A binding site made of helices studded with charges poses a particular chemical problem: a binder must cover the few hydrophobic side chains while accommodating the acids and bases between them. The target here was the archaeal 50S ribosomal protein L30e, and the binder was a nanobody. All structures were predicted and all outcomes computed from their interfaces, so nothing was measured.

Target sequence: MSESKSKMTLLNQNLRVLVKTGKIVMGEKNVLRNLRTGQVKLLILAGNMPAAKKAEVLHQVSLQNRKVEVFSYPGSSIDLGNQAGRPHMVSAIAVEQAGDSKILDVVKEFS

Starting nanobody: DVQLQASGGGSVQAGGSLRLSCVASQNISSFSLMGWYRQVPGSQRERVALISNDITVYAGSVEGRFTISRDNAKNSIYLQMNNLKPEDSAVYYCRALNGRDYWGQGTQVTVSS

Modelled complex:
Amino acid sequence: MSESKSKMTLLNQNLRVLVKTGKIVMGEKNVLRNLRTGQVKLLILAGNMPAAKKAEVLHQVSLQNRKVEVFSYPGSSIDLGNQAGRPHMVSAIAVEQAGDSKILDVVKEFS
Amino acid sequence: DVQLQASGGGSVQAGGSLRLSCVASQNISSFSLMGWYRQVPGSQRERVALISNDITVYAGSVEGRFTISRDNAKNSIYLQMNNLKPEDSAVYYCRALNGRDYWGQGTQVTVSS
């Protein structure tokens, strides 16, 4: 589908800029710790995250005294890791600052 | 505050063309994305086309027939709609996003068979 390809192109372009210029935390364990102590604005979850883990993450988000946006990335943890420039899977990314990326607005459009 | 004014709607027979315009009250280079949406009574508003970072995204039902474009000098985006079909009949809205969500007033497009 041409629309799905264009959507993924826009998301991935902004993810690459986010990783280069933003303030982020990668990895499920690090993200959960960062939610408790950090200033997360957006949480990006791999599309293949198991339901039980997603529920745990959403529960931790609900405990925060501030609004944290949650976005399910349409690709797998392999795809997300590739866009983050990592040689391994990445199941979650916490965004504190978008840097030069437009990621905060782009995910709002596709939520 | 940002104001978006959409225009260019009207009535046309199937196979015809229309061009929608949306003029912003401020420099459109400041928006992360802009786009066109449409709604028929009783249905949810659906995305038709958007433009961001020179990347365009189209709904499958309009791809190849509709073209979104941007003119920064005129603070405007456009939707060129070719080979119109009765199912394209709807109220068309323009949208802009820069952390905040802005919507224009709708413009009616009616395509008769």
């Amino acid at each position: 589908m041409s629309e799905s390809k264009s959507k993924m192109t826009l998301l991935n372009q902004n993810l690459r800029v986010l990783v280069k210029t933003g303030k982020i935390v990668m990895g499920e364990k690090n993200v959960l710790r960062n939610l408790r102590t950090g200033q997360v604005k957006l949480l990006i979850l791999a599309g293949n995250m198991p339901a039980a883990k997603k529920a745990e993450v959403l529960h931790q988000v609900s405990l925060q005294n501030r609004k944290v946006e949650v976005f399910s990335y349409p690709g797998s943890s392999i795809d997300l890791g590739n866009q983050a420039g990592r040689p391994h899977m990445v199941s979650a990314i916490a965004v504190e600052q978008a840097g030069d990326s437009k990621i905060l607005d782009v995910v709002k459009e596709f939520s | 505050d940002v104001q978006l004014q959409a225009s260019g709607g009207g009535s046309v027979q199937a196979g015809g063309s229309l061009r929608l315009s949306c003029v912003a009250s401020q420099n459109i280079s400041s928006f992360s994305l802009m786009g066109w949406y449409r709604q028929v009574p009783g249905s949810q508003r659906e995305r038709v086309a958007l433009i961001s970072n020179d990347i365009t995204v189209y709904a499958g039902s309009v791809e190849g027939r509709f073209t979104i474009s941007r003119d920064n000098a005129k603070n405007s985006i456009y939707l060129q709609m070719n080979n119109l079909k009765p199912e394209d009949s709807a109220v068309y809205y323009c949208r802009a996003l820069n952390g905040r969500d802005y919507w224009g007033q709708g413009t009616q497009v009616t395509v008769s068979s």

Residues are numbered sequentially along each chain, without an antibody numbering scheme. In the starting model, the binder's Arg47 formed salt bridges with the target's Glu3 and Glu109, and Arg95 and Tyr37 also engaged Glu109. The binder's Ser32 and Gly99 backbone hydrogen-bonded to the target's Asp105, while CDR2 lay across Ser6, Thr9, Leu10 and Phe110. Each round began from the best design so far, and its substitutions are always the binder's.

In round 1, Ser32 to Leu with Leu50 to Tyr was predicted to impair engagement severely. No reliable binding mode emerged. Leucine could not supply the serine's hydrogen bond to the target's Asp105, and tyrosine may have crowded Glu109 and Phe110, but the two effects were not separable.

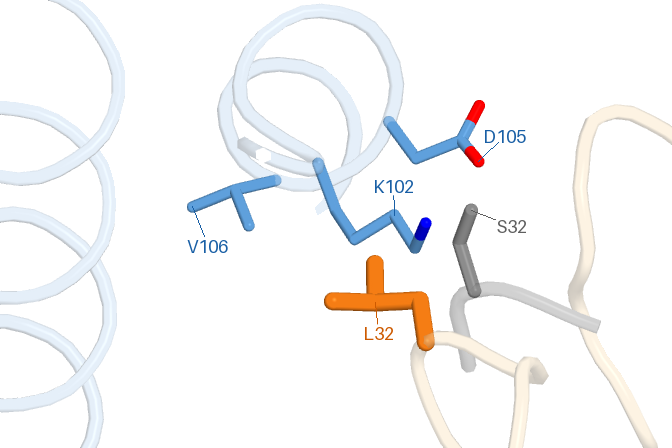
Ser32 to Leu beside the target's Lys102, Asp105 and Val106, with the old side chain gray, the new one orange and target residues blue. Throughout, dashed lines are the polar contacts of just the one model drawn; the description keeps to bonds found in a majority of the models.

The round 2 variant, carrying Ser29 to Tyr, Thr56 to Val and Val57 to Ile, was expected to bind more strongly than the starting design. Position 29 made no stable contact either way, and position 56 still only grazed the target's Ser6. Ile57, one carbon larger than valine, reached beyond Ser6 to Glu3 and Phe110. This wider packing was the likeliest cause, though it was not isolated. All three substitutions were carried forward.

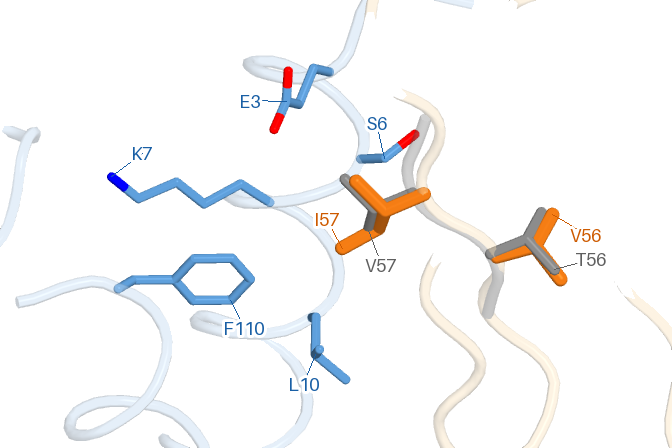
Val57 to Ile and Thr56 to Val, with the target's Glu3, Ser6, Lys7, Leu10 and Phe110.

In round 3, Asn53 to Asp was computed to be neutral for binding. This CDR2 residue exchanged a glancing contact with the target's Gln13 for a salt bridge with Lys102. Exposed ion pairs often barely repay the cost of shedding water, which may explain why nothing was gained. Asn53 stayed.

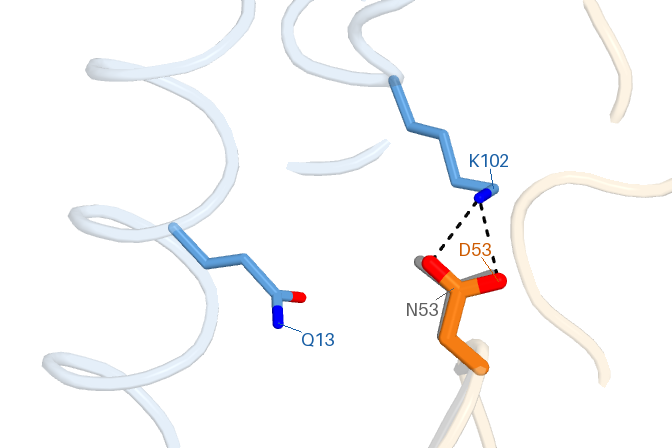
Asn53 to Asp near the target's Gln13 and Lys102.

With Leu50 to His, Val56 to Leu and Leu97 to Glu in round 4, predicted engagement fell sharply. The model could no longer place the binder with confidence. Leu97 had rested on the target's Asp105 and Lys108, where glutamate risked repulsion from the aspartate, and histidine made the contact with Phe110 more polar. Any of the three could have contributed.

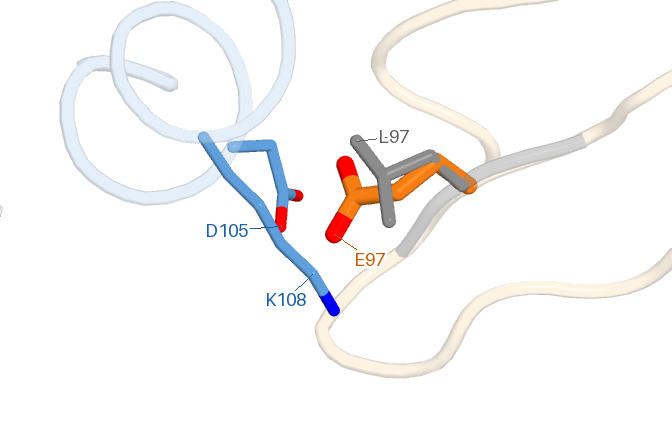
Leu97 to Glu laid onto the earlier pose, with the target's Asp105 and Lys108.

Round 5 combined Asn53 to Ser, Tyr58 to Asn and Arg95 to Gly, and was expected to bind far more weakly than the best design so far. Its placement was uncertain. Asn53 and Tyr58 had been marginal contacts, so suspicion fell on the loss of Arg95 and its salt bridge to the target's Glu109.

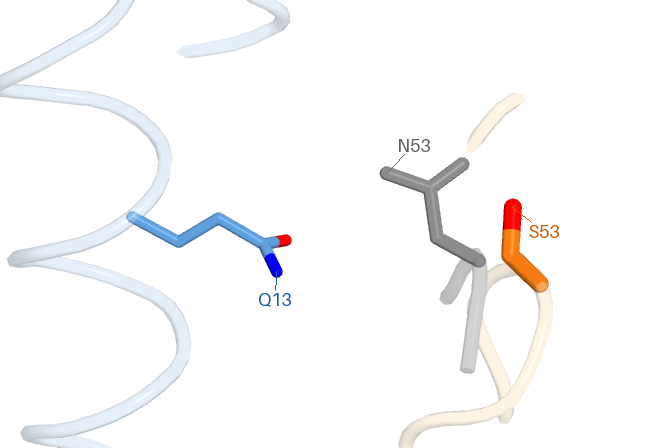
Asn53 to Ser laid onto the earlier pose, with the target's Gln13.

Leu97 to Phe, alone in round 6, was strongly detrimental to predicted binding. No convincing complex formed. A rigid ring was probably harder to fit than leucine between CDR3 and the target's Asp105 and Lys108.

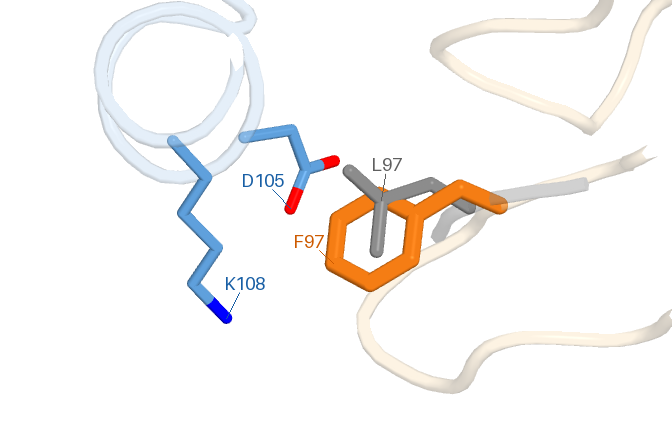
Leu97 to Phe beside the target's Asp105 and Lys108.

With Ile55 to Val in round 7, modelled engagement was preserved. Valine kept the packing on the target's Thr9 and Leu10 and added Ser6, while elsewhere some contacts appeared and others lapsed, including that of the binder's Leu50 with Phe110. Either branched hydrophobic residue seemed adequate, and Ile55 was retained.

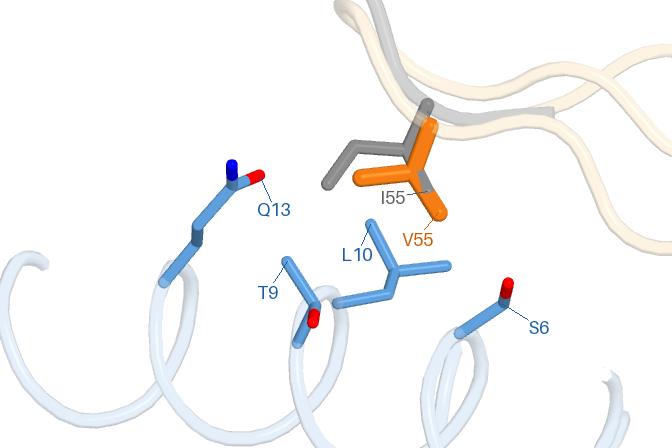
Ile55 to Val with the target's Ser6, Thr9, Leu10 and Gln13.

The Ser52 to Arg variant of round 8 was predicted to bind much more weakly than the best design so far. It had no dependable pose. The small CDR2 serine had sat against the target's Leu10, and a long, charged side chain presumably found neither room nor a suitable environment there.

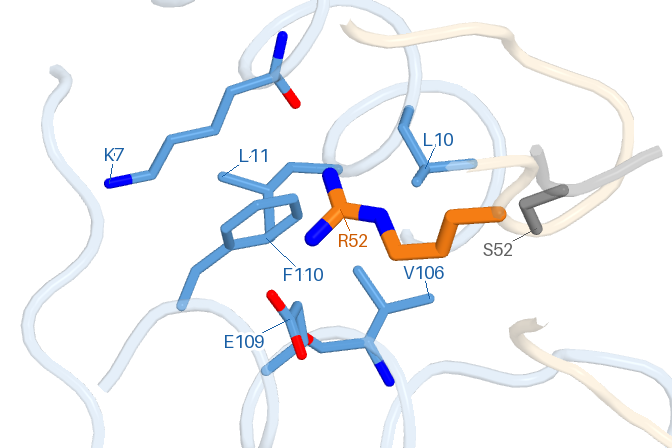
Ser52 to Arg laid onto the earlier pose, with the target's Lys7, Leu10, Leu11, Val106, Glu109 and Phe110.

In round 9, Leu33 to Tyr, Leu50 to Met and Gly99 to Asp were together highly detrimental to computed binding. The interface could not be modelled confidently. Both leucines had lain against the target's Glu109, and the glycine backbone had bonded to Asp105. Placing a carboxylate so near that aspartate was a plausible fault, but only one of three candidates.

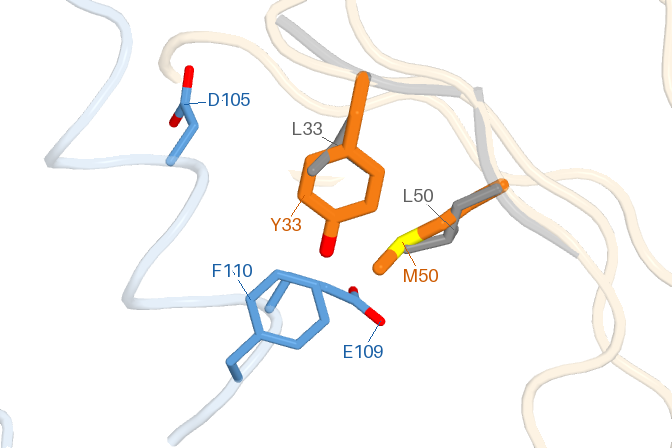
Leu33 to Tyr and Leu50 to Met laid onto the earlier pose, with the target's Asp105, Glu109 and Phe110.

With Ile57 to Trp and Asn98 to Lys in round 10, engagement was predicted to suffer badly. The binder found no trustworthy position. Tryptophan may have overfilled the space among the target's Glu3, Ser6 and Phe110. Asn98 had only brushed Asp105, although harm from the lysine could not be excluded.

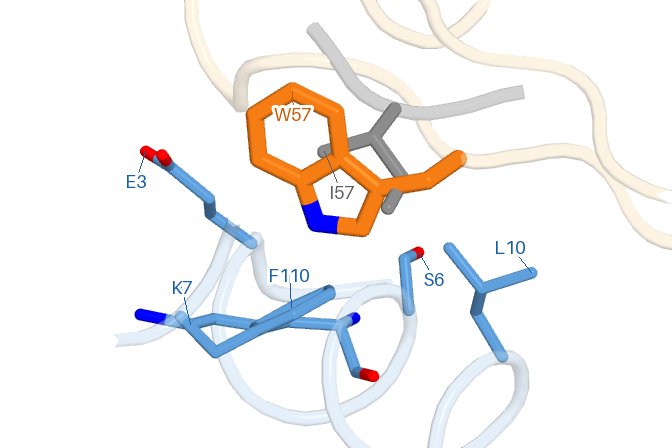
Ile57 to Trp with the target's Glu3, Ser6, Lys7, Leu10 and Phe110.

Round 11 paired Asn53 to Asp with Leu97 to Val, and was expected to bind more strongly than the best design so far. Asp53 again formed a salt bridge with the target's Lys102, while Val97 kept Asp105 and released Lys108. Because Asp53 alone had been neutral, the gain pointed to valine or to the pairing. The shorter side chain may have let CDR3 settle more easily, but the contacts did not explain the result, since several were lost, including the binder's Tyr37 hydrogen bond to Glu109. Both substitutions were kept.

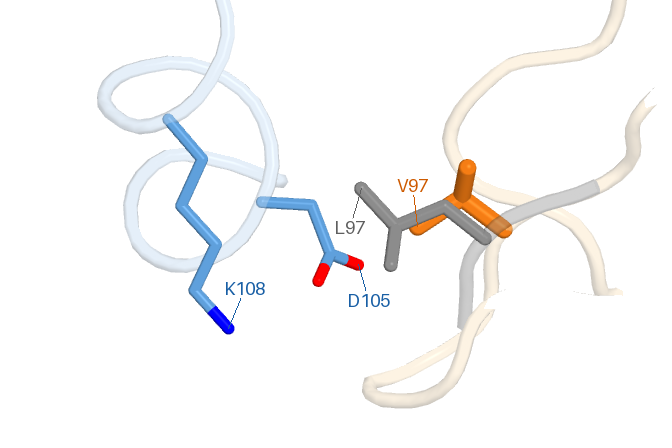
Leu97 to Val beside the target's Asp105 and Lys108.

In round 12, Val97 to Phe was detrimental to predicted binding. The ring retained the target's Asp105 and reached Lys108, but the binder's Leu50 lost its contact with Glu109. As in round 6, bulk here appeared to disturb the wider fit, and Val97 stayed.

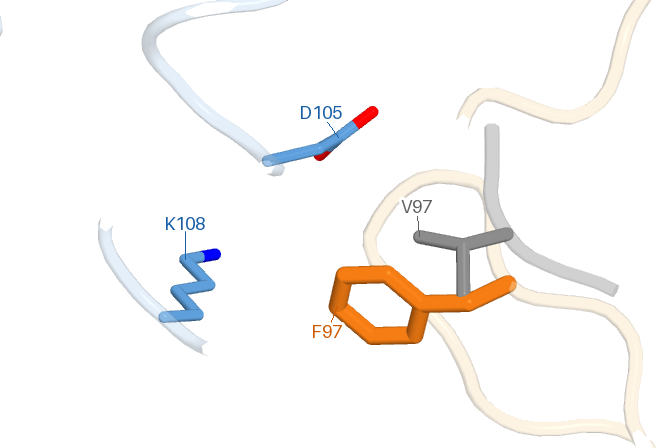
Val97 to Phe beside the target's Asp105 and Lys108.

With Asp53 to Ser and Arg95 to Gly in round 13, computed engagement was greatly impaired. Salt bridges to the target's Lys102 and Glu109 were both removed, and no credible pose remained. Earlier designs had managed without the first, which again implicated Arg95, although this round and round 5 also shared Ser53.

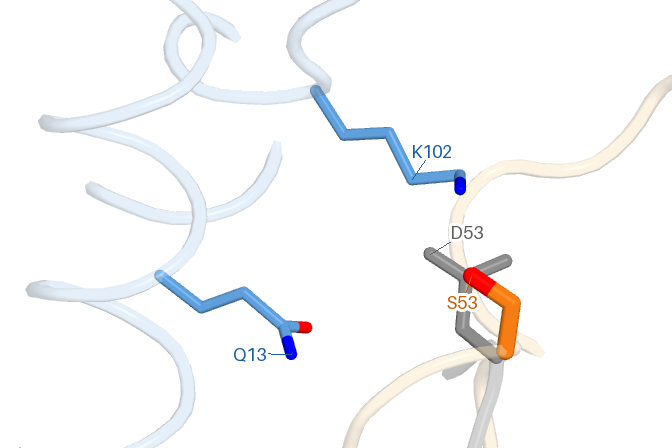
Asp53 to Ser laid onto the earlier pose, with the target's Gln13 and Lys102.

The round 14 variant, Leu50 to Phe with Tyr58 to Phe, was expected to bind on par with the best design so far. Phe50 extended the packing from the target's Glu109 to Leu10 and Phe110, while position 58 still only skimmed Glu3. Position 50 could therefore hold a ring, but broader contact brought no evident advantage, and neither substitution was adopted.

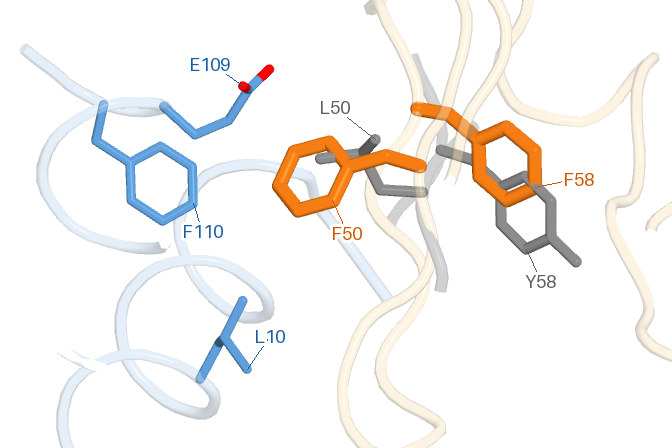
Leu50 to Phe and Tyr58 to Phe, with the target's Leu10, Glu109 and Phe110.

In round 15, Leu33 to Phe was beneficial for predicted binding. This CDR1 position touched the target's Asp105 and Glu109 both before and after, but the binder's Tyr37 regained its hydrogen bond to Glu109, Arg47 met Phe110 again, and the Val56 backbone bonded to Ser6. The flat ring may have filled the space against the helix better and steadied the whole face. Phe33 was carried forward.

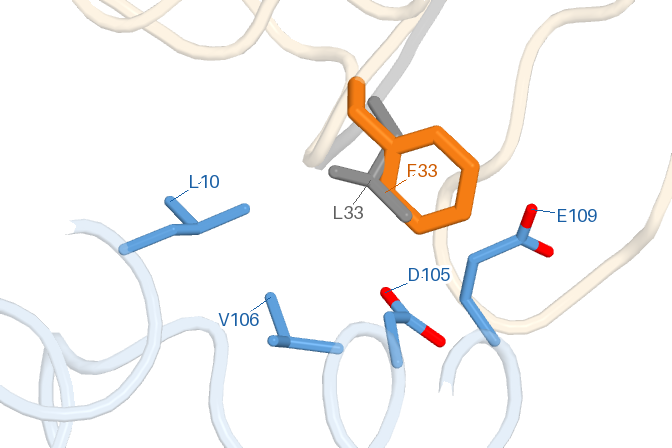
Leu33 to Phe with the target's Leu10, Asp105, Val106 and Glu109.

With Ser32 to Asp in round 16, modelled engagement deteriorated drastically. Aspartate still lay against the target's Lys102 and Asp105, but the serine's hydrogen bond to Asp105 gave way to two adjacent negative charges. The binder's Gly60 also lost its backbone bond to Glu3. Since leucine could not donate that serine's hydrogen bond either, the hydroxyl seemed important.

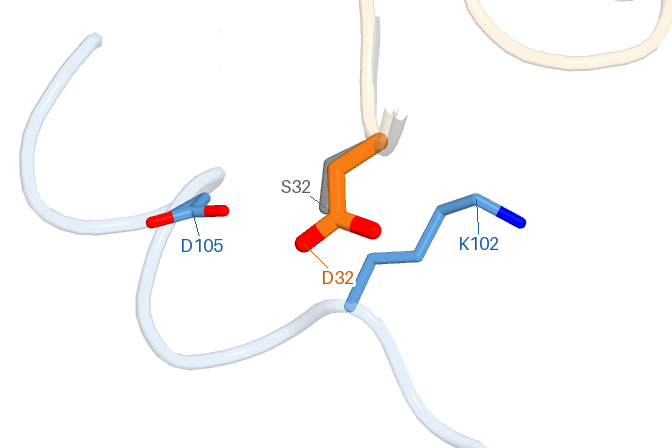
Ser32 to Asp beside the target's Lys102 and Asp105.

The Ala59 to Arg variant of round 17 was predicted to bind about as well as the best design so far. Like alanine, arginine scarcely reached the target's Glu3 and formed no salt bridge, so the substitution was not kept.

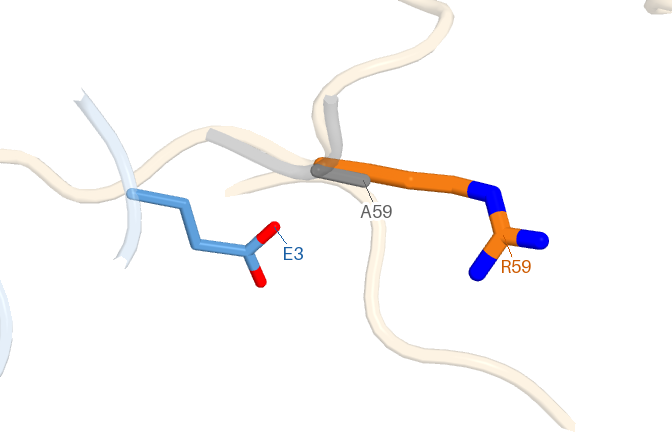
Ala59 to Arg near the target's Glu3.

The best design overall was that of round 15, carrying Tyr29, Phe33, Asp53, Val56, Ile57 and Val97. Its interface was modelled with confidence, and its predicted binding was far better than that of the starting nanobody.

Final nanobody: DVQLQASGGGSVQAGGSLRLSCVASQNIYSFSFMGWYRQVPGSQRERVALISDDIVIYAGSVEGRFTISRDNAKNSIYLQMNNLKPEDSAVYYCRAVNGRDYWGQGTQVTVSS

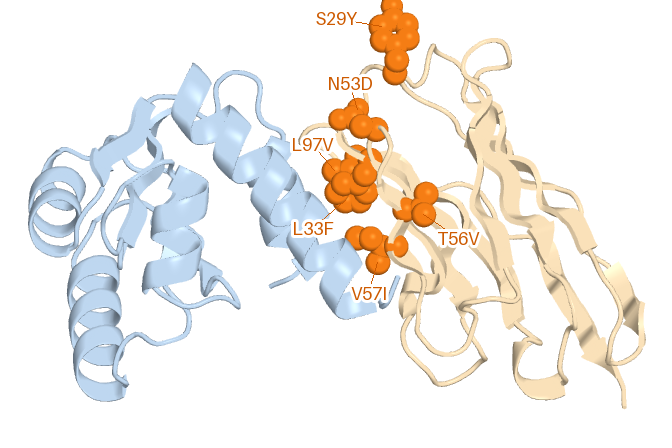
The final complex, with the target pale blue, the binder pale orange and side chains that differ from the start as orange spheres.

Taken together, the predictions favored a binder that satisfied the target's acidic residues. Glu109 was met by the binder's Arg47, Arg95 and Tyr37, Glu3 by Arg47 and the Gly60 backbone, and Asp105 by the Ser32 hydroxyl and the Gly99 backbone. Around these anchors they favored hydrophobic side chains of well-matched size: phenylalanine at 33, leucine or possibly phenylalanine at 50, isoleucine or valine at 55, isoleucine at 57 and valine at 97, with a small residue at 52 against the target's Leu10. Asp53 paired with the target's Lys102 but offered no predicted gain alone. The clearest things to avoid were an acid at 32, arginine at 52 and phenylalanine at 97. Removing Arg95, placing tryptophan at 57 and adding acids to CDR3 near Asp105 were also disfavored, though only in combination with other substitutions.